# Reading a nanobody interface, substitution by substitution

The target is a glutaredoxin domain-containing protein from Arcella intermedia.

Target sequence: MTSPDSFIQETLNAHPVVVFSKSWCGYCTRVKGLFTKIGVTYHDVDLEKVSNGSGIQQTLKKMTGQSTVPSVWIGKKFVGGCDDTHRLHSNGKLKELLQNAQVSSNL

Starting nanobody, numbered sequentially rather than by an antibody scheme: QVQLQESGGGLVQPGGSLRLSCAASGSVFSRAQYGWYRQPPGKQREWVATISRGGYTMYADSVKGRFAISRDNAKNTVYLQMNDLKPEDTAVYYCNAFVGVDDSWGQGTQVTVSS

Folding the sequences together gives this model.
Amino acid sequence: MTSPDSFIQETLNAHPVVVFSKSWCGYCTRVKGLFTKIGVTYHDVDLEKVSNGSGIQQTLKKMTGQSTVPSVWIGKKFVGGCDDTHRLHSNGKLKELLQNAQVSSNL
Amino acid sequence: QVQLQESGGGLVQPGGSLRLSCAASGSVFSRAQYGWYRQPPGKQREWVATISRGGYTMYADSVKGRFAISRDNAKNTVYLQMNDLKPEDTAVYYCNAFVGVDDSWGQGTQVTVSS
């Protein structure tokens, strides 16, 4: 049984782009749609399907100060939620963040 | 907006220790997440460690157990304690601050591990 801390670290180490999400969440759908549109491969963690998803979400809150989904991570950096990610995109800074994480995109 | 200045690099023998410092200037130190990255000779920049605004730390597998990142919010400073240094740790080490939409980098400090 993997602790929430270990699960999060292993996930972020294994995948340069991670979205912690819930399947019913419209903001989660929107941010995943952005990544798909710009050709970014991302790893989706559905907090309602993984073991101890509530513990993982509480740990993400301790780490970031944000308790909500989506929780978007690029290159080990916490980007924020849906609005934060779209704001980075509109500023051109999402491209830079992805490049620094060595992630391919259509940007 | 955030200015970062690294210090503490130098030449050290294998097995030795160094402590890097990253002095941050600007208005929002306590709300930022910080990281250390390094660029070995002839290679791309790679992630070393992260510390969140709440103090949660993460490390690359290659440095786990040997390196420790910390922050002192009163001094606006981030540290990287590097122990049991190996020749493969030779690199320019960069401090990074990420706050909102701002992704800020220092100029780097050279660490050389050589006998």

Nothing here was measured: every structure and every effect on binding is a model's prediction.

## N96Y

How would you characterise the effect of N96Y on binding? It is very unfavourable: predicted binding suffers badly. In the parent, meaning the best design so far, N96 of CDR3 hydrogen-bonds to K77 on a target strand. With tyrosine, the nanobody has no reliable placement on the target, perhaps because the ring cannot fit where a small amide did. The parent stays.

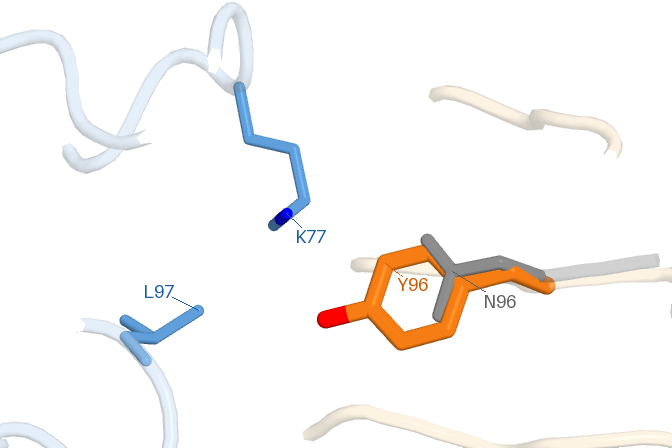
N96Y beside target K77 and L97, with the old side chain in gray, the new one in orange and target residues in blue. Here and below, any dashes link polar atoms that lie close in one sampled model; the discussion ignores those that don't recur across predictions.

## F98P

Would F98P strengthen the nanobody's grip? No, the predicted grip is far weaker, and F98 stays. This CDR3 ring lies against target K77, F78 and V79 on the strand and L97 on a helix. Proline offers much less hydrophobic surface and constrains the backbone, and either could explain why the model cannot settle on a complex.

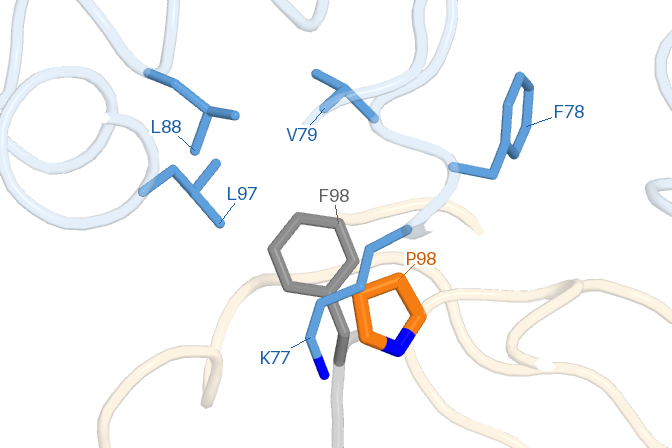
F98P with target K77, F78, V79, L88 and L97.

## Y56D

Does Y56D leave affinity intact? No, predicted affinity drops steeply. Y56 in CDR2 rests on target D5, Q9 and M63, hydrogen-bonding to Q9 and the backbone of D5. Aspartate removes the ring and brings a negative charge toward another aspartate, a plausible reason why no convincing complex forms. The tyrosine is kept.

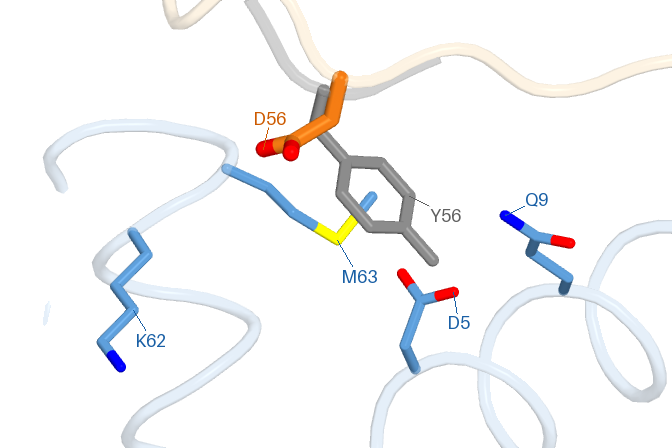
Y56D with target D5, Q9, K62 and M63.

## T50E

What does T50E do to binding? Predicted binding suffers greatly, so the parent stands. T50 in CDR2 only grazes target K76, and although a glutamate might seem a natural partner for that lysine, the binding arrangement becomes uncertain. So slight a contact does not explain the loss, though the site may be too sheltered for a charge.

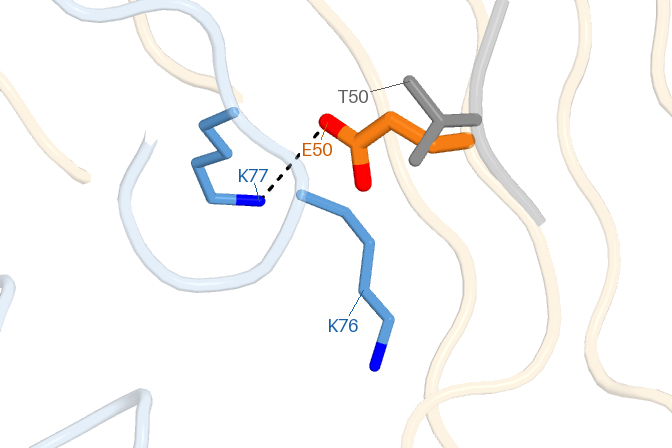
T50E near target K76 and K77.

## Y56R + N96R + F98L

Would Y56R + N96R + F98L tighten the grip? No, the modelled grip weakens sharply, and the set is dropped. It replaces the CDR2 ring on target D5, Q9 and M63, the CDR3 amide bonded to target K77, and the ring on the neighbouring hydrophobic patch. No dependable complex remains. R96 could repel that lysine, but the three effects cannot be separated.

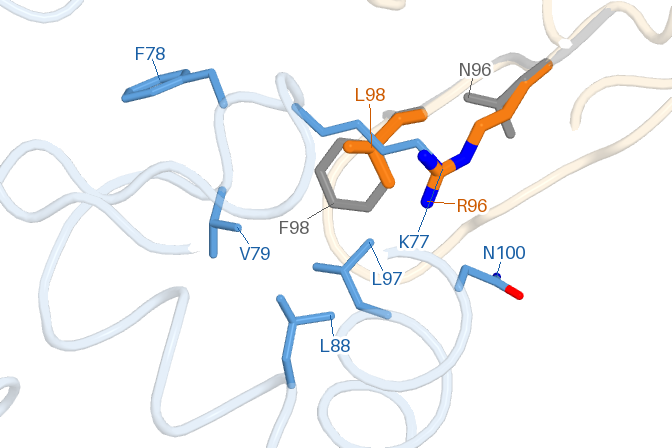
F98L and N96R laid onto the parent's pose, with target K77, F78, V79, L88, L97 and N100.

## Q33L

Is affinity preserved with Q33L? No, computed affinity falls a long way. Q33 in CDR1 sits against target K77 and F78 and hydrogen-bonds to the F78 backbone. Leucine is similar in size but cannot make that bond, which probably explains why the variant finds no clear footing. Glutamine stays.

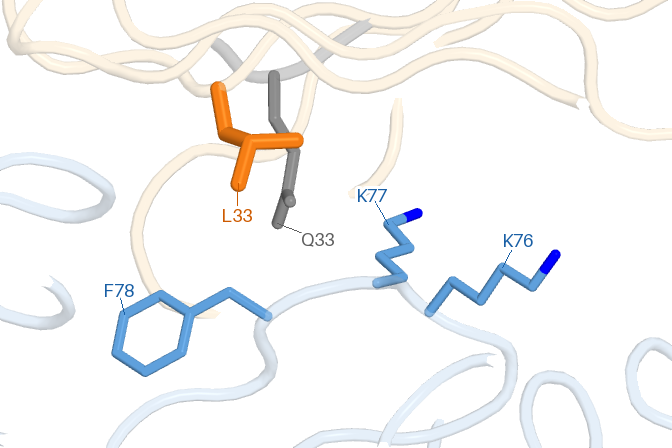
Q33L with target K76, K77 and F78.

## D102Y

How would you describe the effect of D102Y? It is favourable: predicted binding improves, and this variant becomes the parent. D102 in CDR3 forms a salt bridge with K93 on a target helix, whereas the tyrosine makes no consistent contact. The contacts do not account for the gain, but this salt bridge appears dispensable.

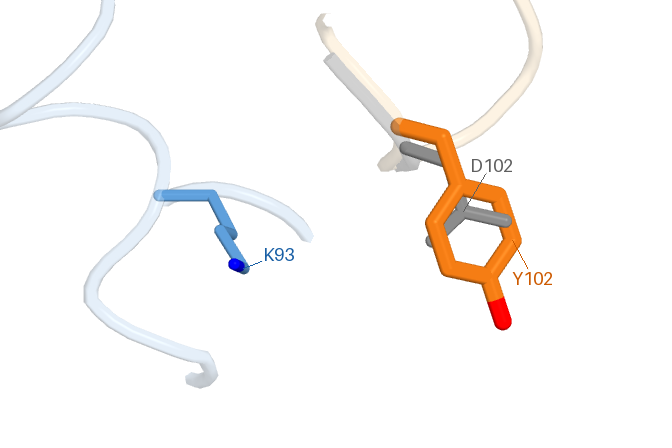
D102Y beside target K93.

## T50H + R53S + Y59S

Would T50H + R53S + Y59S strengthen binding? No, predicted binding stays roughly where it was, and the parent is retained. All three are marginal CDR2 contacts. H50 still brushes target K76, S53 gives up a light touch on target M63 and T64, and S59 grazes target Q9 but no longer N13. Elsewhere, the nanobody's F98 slips off target F78 and V79. Since histidine is tolerated here, the trouble with T50E was more likely charge than bulk.

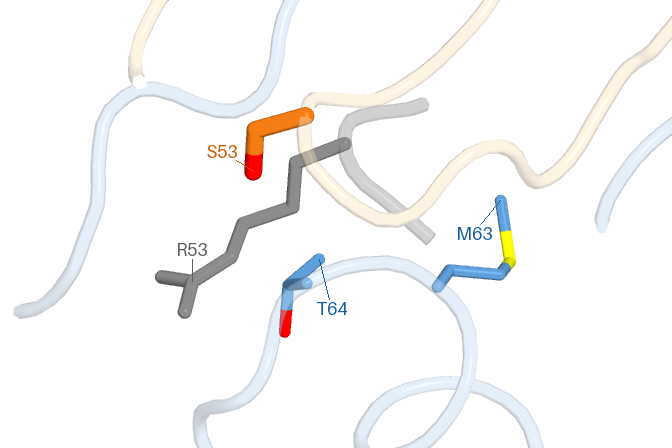
R53S near target M63 and T64.

## D103E

Does D103E leave affinity intact? No, predicted affinity drops heavily, so the aspartate remains. D103 in CDR3 makes a salt bridge with target K77. Glutamate keeps the charge, yet the model can no longer place the nanobody with confidence. One extra methylene seems to be more than this site can accommodate.

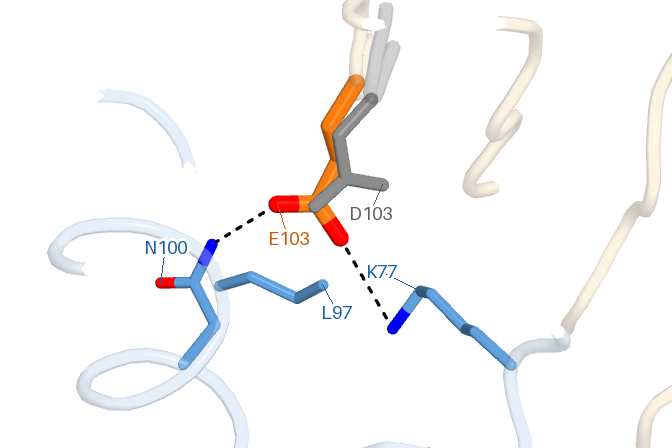
D103E with target K77, L97 and N100.

## Y59R + G100S + D103Q

What is the effect of Y59R + G100S + D103Q? It is strongly unfavourable in the prediction, and none is kept. In the parent, Y59 skims target Q9 and N13, G100 in CDR3 skims target L88, and D103 pairs with target K77. The variant has no well-defined complex. Glutamine shares glutamate's length, which makes it a suspect, though the other two substitutions could contribute.

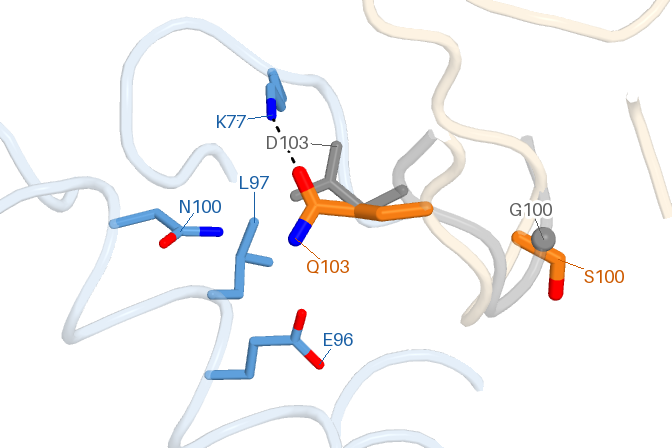
D103Q and G100S with target K77, E96, L97 and N100.

## D103N

Would D103N give a firmer grip? No, modelled binding is about the same, and the parent keeps D103. Asparagine trades the salt bridge with target K77 for a hydrogen bond to target N100. Meanwhile, the nanobody's Y37 and Q44 gain hydrogen bonds to target K77 and Q102, respectively. Set beside the glutamate and glutamine steps, this suggests that length matters more than charge at this position.

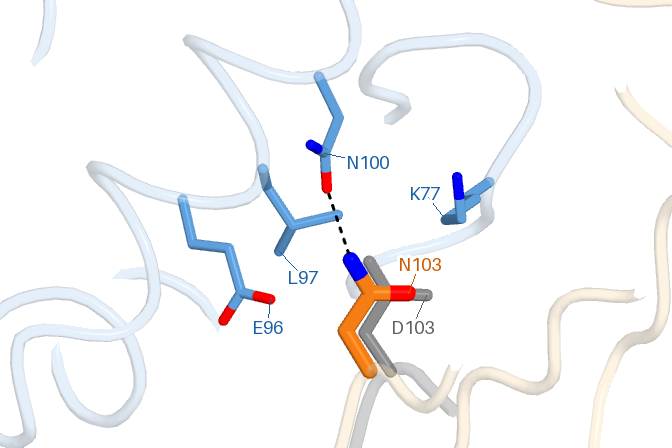
D103N with target K77, E96, L97 and N100.

## Y59L

Does affinity survive Y59L? Yes, predicted affinity is intact, though with no gain the parent is unchanged. Tyrosine makes only glancing contact with target Q9 and N13, while the leucine variant hydrogen-bonds to Q9 through its backbone. That bond needs no particular side chain, consistent with a permissive position at the rim.

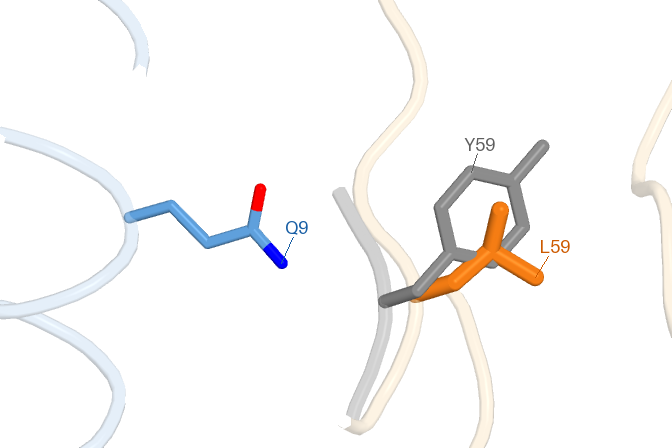
Y59L beside target Q9.

## S52G + R53L + Y56F

How would you characterise S52G + R53L + Y56F? It is neutral: predicted binding is essentially unaltered, and the parent stays. Glycine gives up the contact of S52 with target M63, including a hydrogen bond to its backbone. L53, like the arginine, only brushes target M63 and T64. F56 loses the bonds to target D5 and Q9 but still rests on M63. Given the result with Y56D, the ring probably matters more than its hydroxyl.

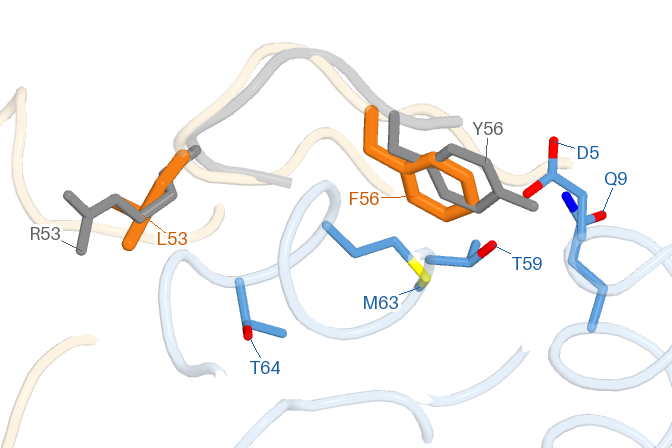
Y56F and R53L with target D5, Q9, T59, M63 and T64.

## V28T + S52L + Y59L

Would V28T + S52L + Y59L strengthen the grip? Yes, predicted binding strengthens greatly, and all three enter the new parent. In CDR2, leucine at 52 gives up serine's hydrogen bond to the target M63 backbone but lies against both M63 and W73, two side chains well suited to a nonpolar partner. Neither T28 in CDR1 nor L59 makes a lasting contact.

CDR3 shifts too: F98 exchanges target F78 for L88, V101 reaches target K93, and D103 settles against target L97. As Y59L alone was neutral, S52L is the likeliest source of the gain, but no step isolates it.

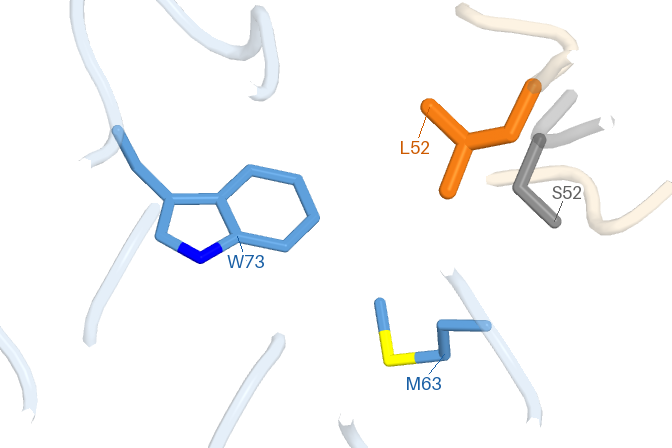
S52L with target M63 and W73.

## G54N

Does G54N leave affinity as it was? No, predicted affinity actually increases, and this design takes over as parent. The CDR2 glycine has no regular contact, whereas asparagine hydrogen-bonds to the backbone of K62 and M63 in a target helix. A short amide is well suited to such backbone groups and probably anchors the loop. In CDR3, Y102 and D103 now also press against target K93 and K77, respectively.

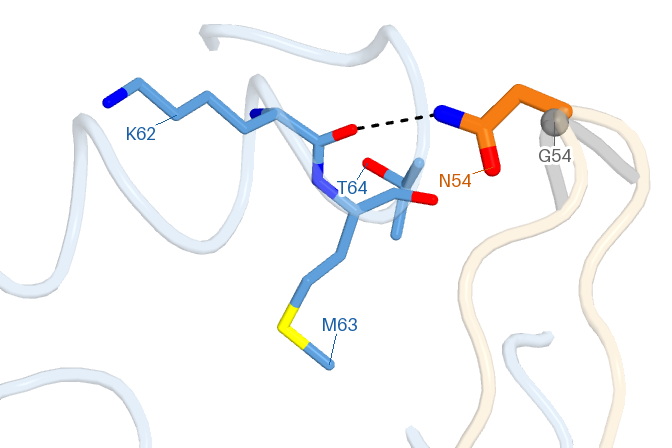
G54N with target K62, M63 and T64.

## Q33Y + L52V + N54Y

What do Q33Y + L52V + N54Y do to binding? Predicted binding suffers severely, and the parent holds. Tyrosines replace the amides bonded to the target backbone at F78 and at K62 and M63, while valine shortens the side chain lying on target M63 and W73. No credible complex emerges. Crowding and lost bonds are both plausible, but no single substitution can be blamed.

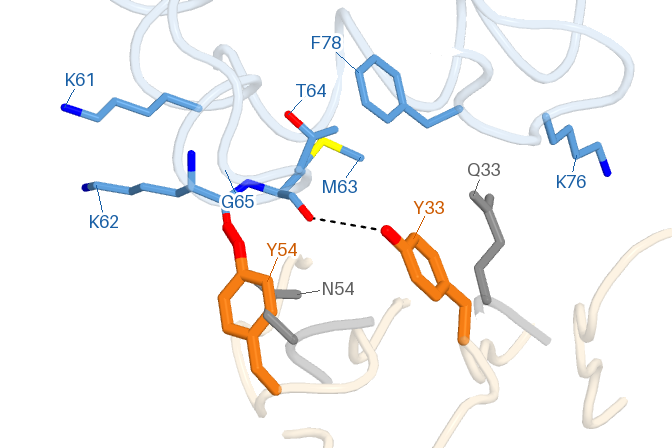
N54Y and Q33Y with target K61, K62, M63, T64, G65, K76 and F78.

## L52G + N54R + N96G

Would L52G + N54R + N96G improve the grip? No, the computed grip is much weaker, and the set is discarded. Glycines remove the leucine on target M63 and W73 and the asparagine that by now only grazes target K77. Arginine replaces the amide bonded to the backbone of target K62 and M63. The placement becomes unreliable, and since glycine at 52 was tolerated in an earlier combination, that substitution alone may not explain it.

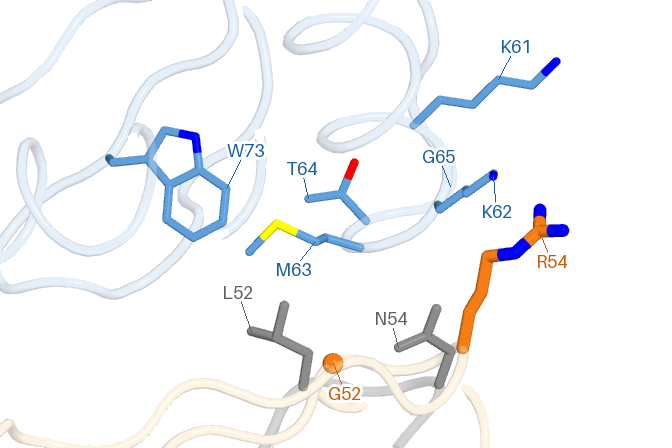
N54R and L52G with target K61, K62, M63, T64, G65 and W73.

## T57I

Does T57I leave affinity intact? Yes, predicted affinity holds about level, so the parent is kept. Threonine and isoleucine at this CDR2 position both make only faint contact with target Q9, so the added hydrophobic surface seems to have little to bury itself against.

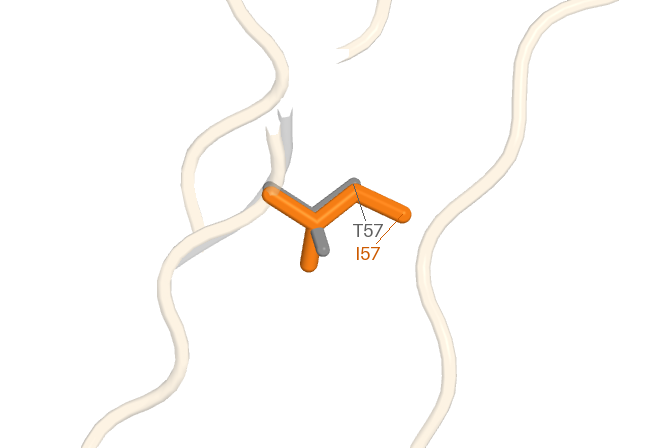
T57I, with no target residue close enough to be drawn.

## What this target wants from a binder

The best design carries V28T + S52L + G54N + Y59L + D102Y. It is predicted to bind far better than the start, and its interface is modelled with confidence.

Final sequence: QVQLQESGGGLVQPGGSLRLSCAASGSTFSRAQYGWYRQPPGKQREWVATILRNGYTMLADSVKGRFAISRDNAKNTVYLQMNDLKPEDTAVYYCNAFVGVYDSWGQGTQVTVSS

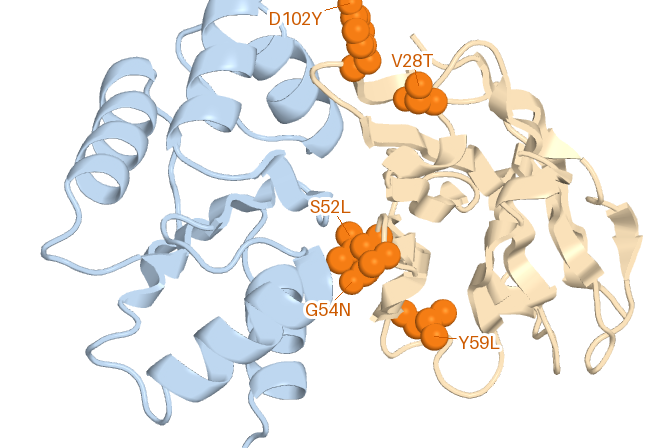
The whole final complex, with the target in pale blue, the binder in pale orange and side chains that differ from the start as orange spheres.

Around target M63, the predictions favor a CDR2 that combines nonpolar cover with backbone hydrogen bonds. Leucine at 52 covers target M63 and W73, asparagine at 54 bonds to the backbone of target K62 and M63, and an aromatic ring at 56 lies on M63. The nanobody's M58 adds contact with target Q9 and L12.

Along the target strand from K77 to V79, they favor glutamine at 33 to bond with the target F78 backbone, and phenylalanine at 98 to span target K77, V79, L88 and L97. Position 103 suits a short polar side chain, aspartate or asparagine, and position 96 is best left as asparagine, since every variant replacing it fared badly. Near target K93, tyrosine at 102 is preferred to aspartate, alongside V101. Framework residues Y37, R45, W47 and W105, never varied, complete the interface, while positions 53, 57 and 59 look more forgiving.

The predictions argue against an acid at 50 or 56, leucine at 33, proline at 98 and a longer side chain at 103. On this target, a nearby lysine is not reason enough to add a negative charge, and fit appears to count for more than charge pairing.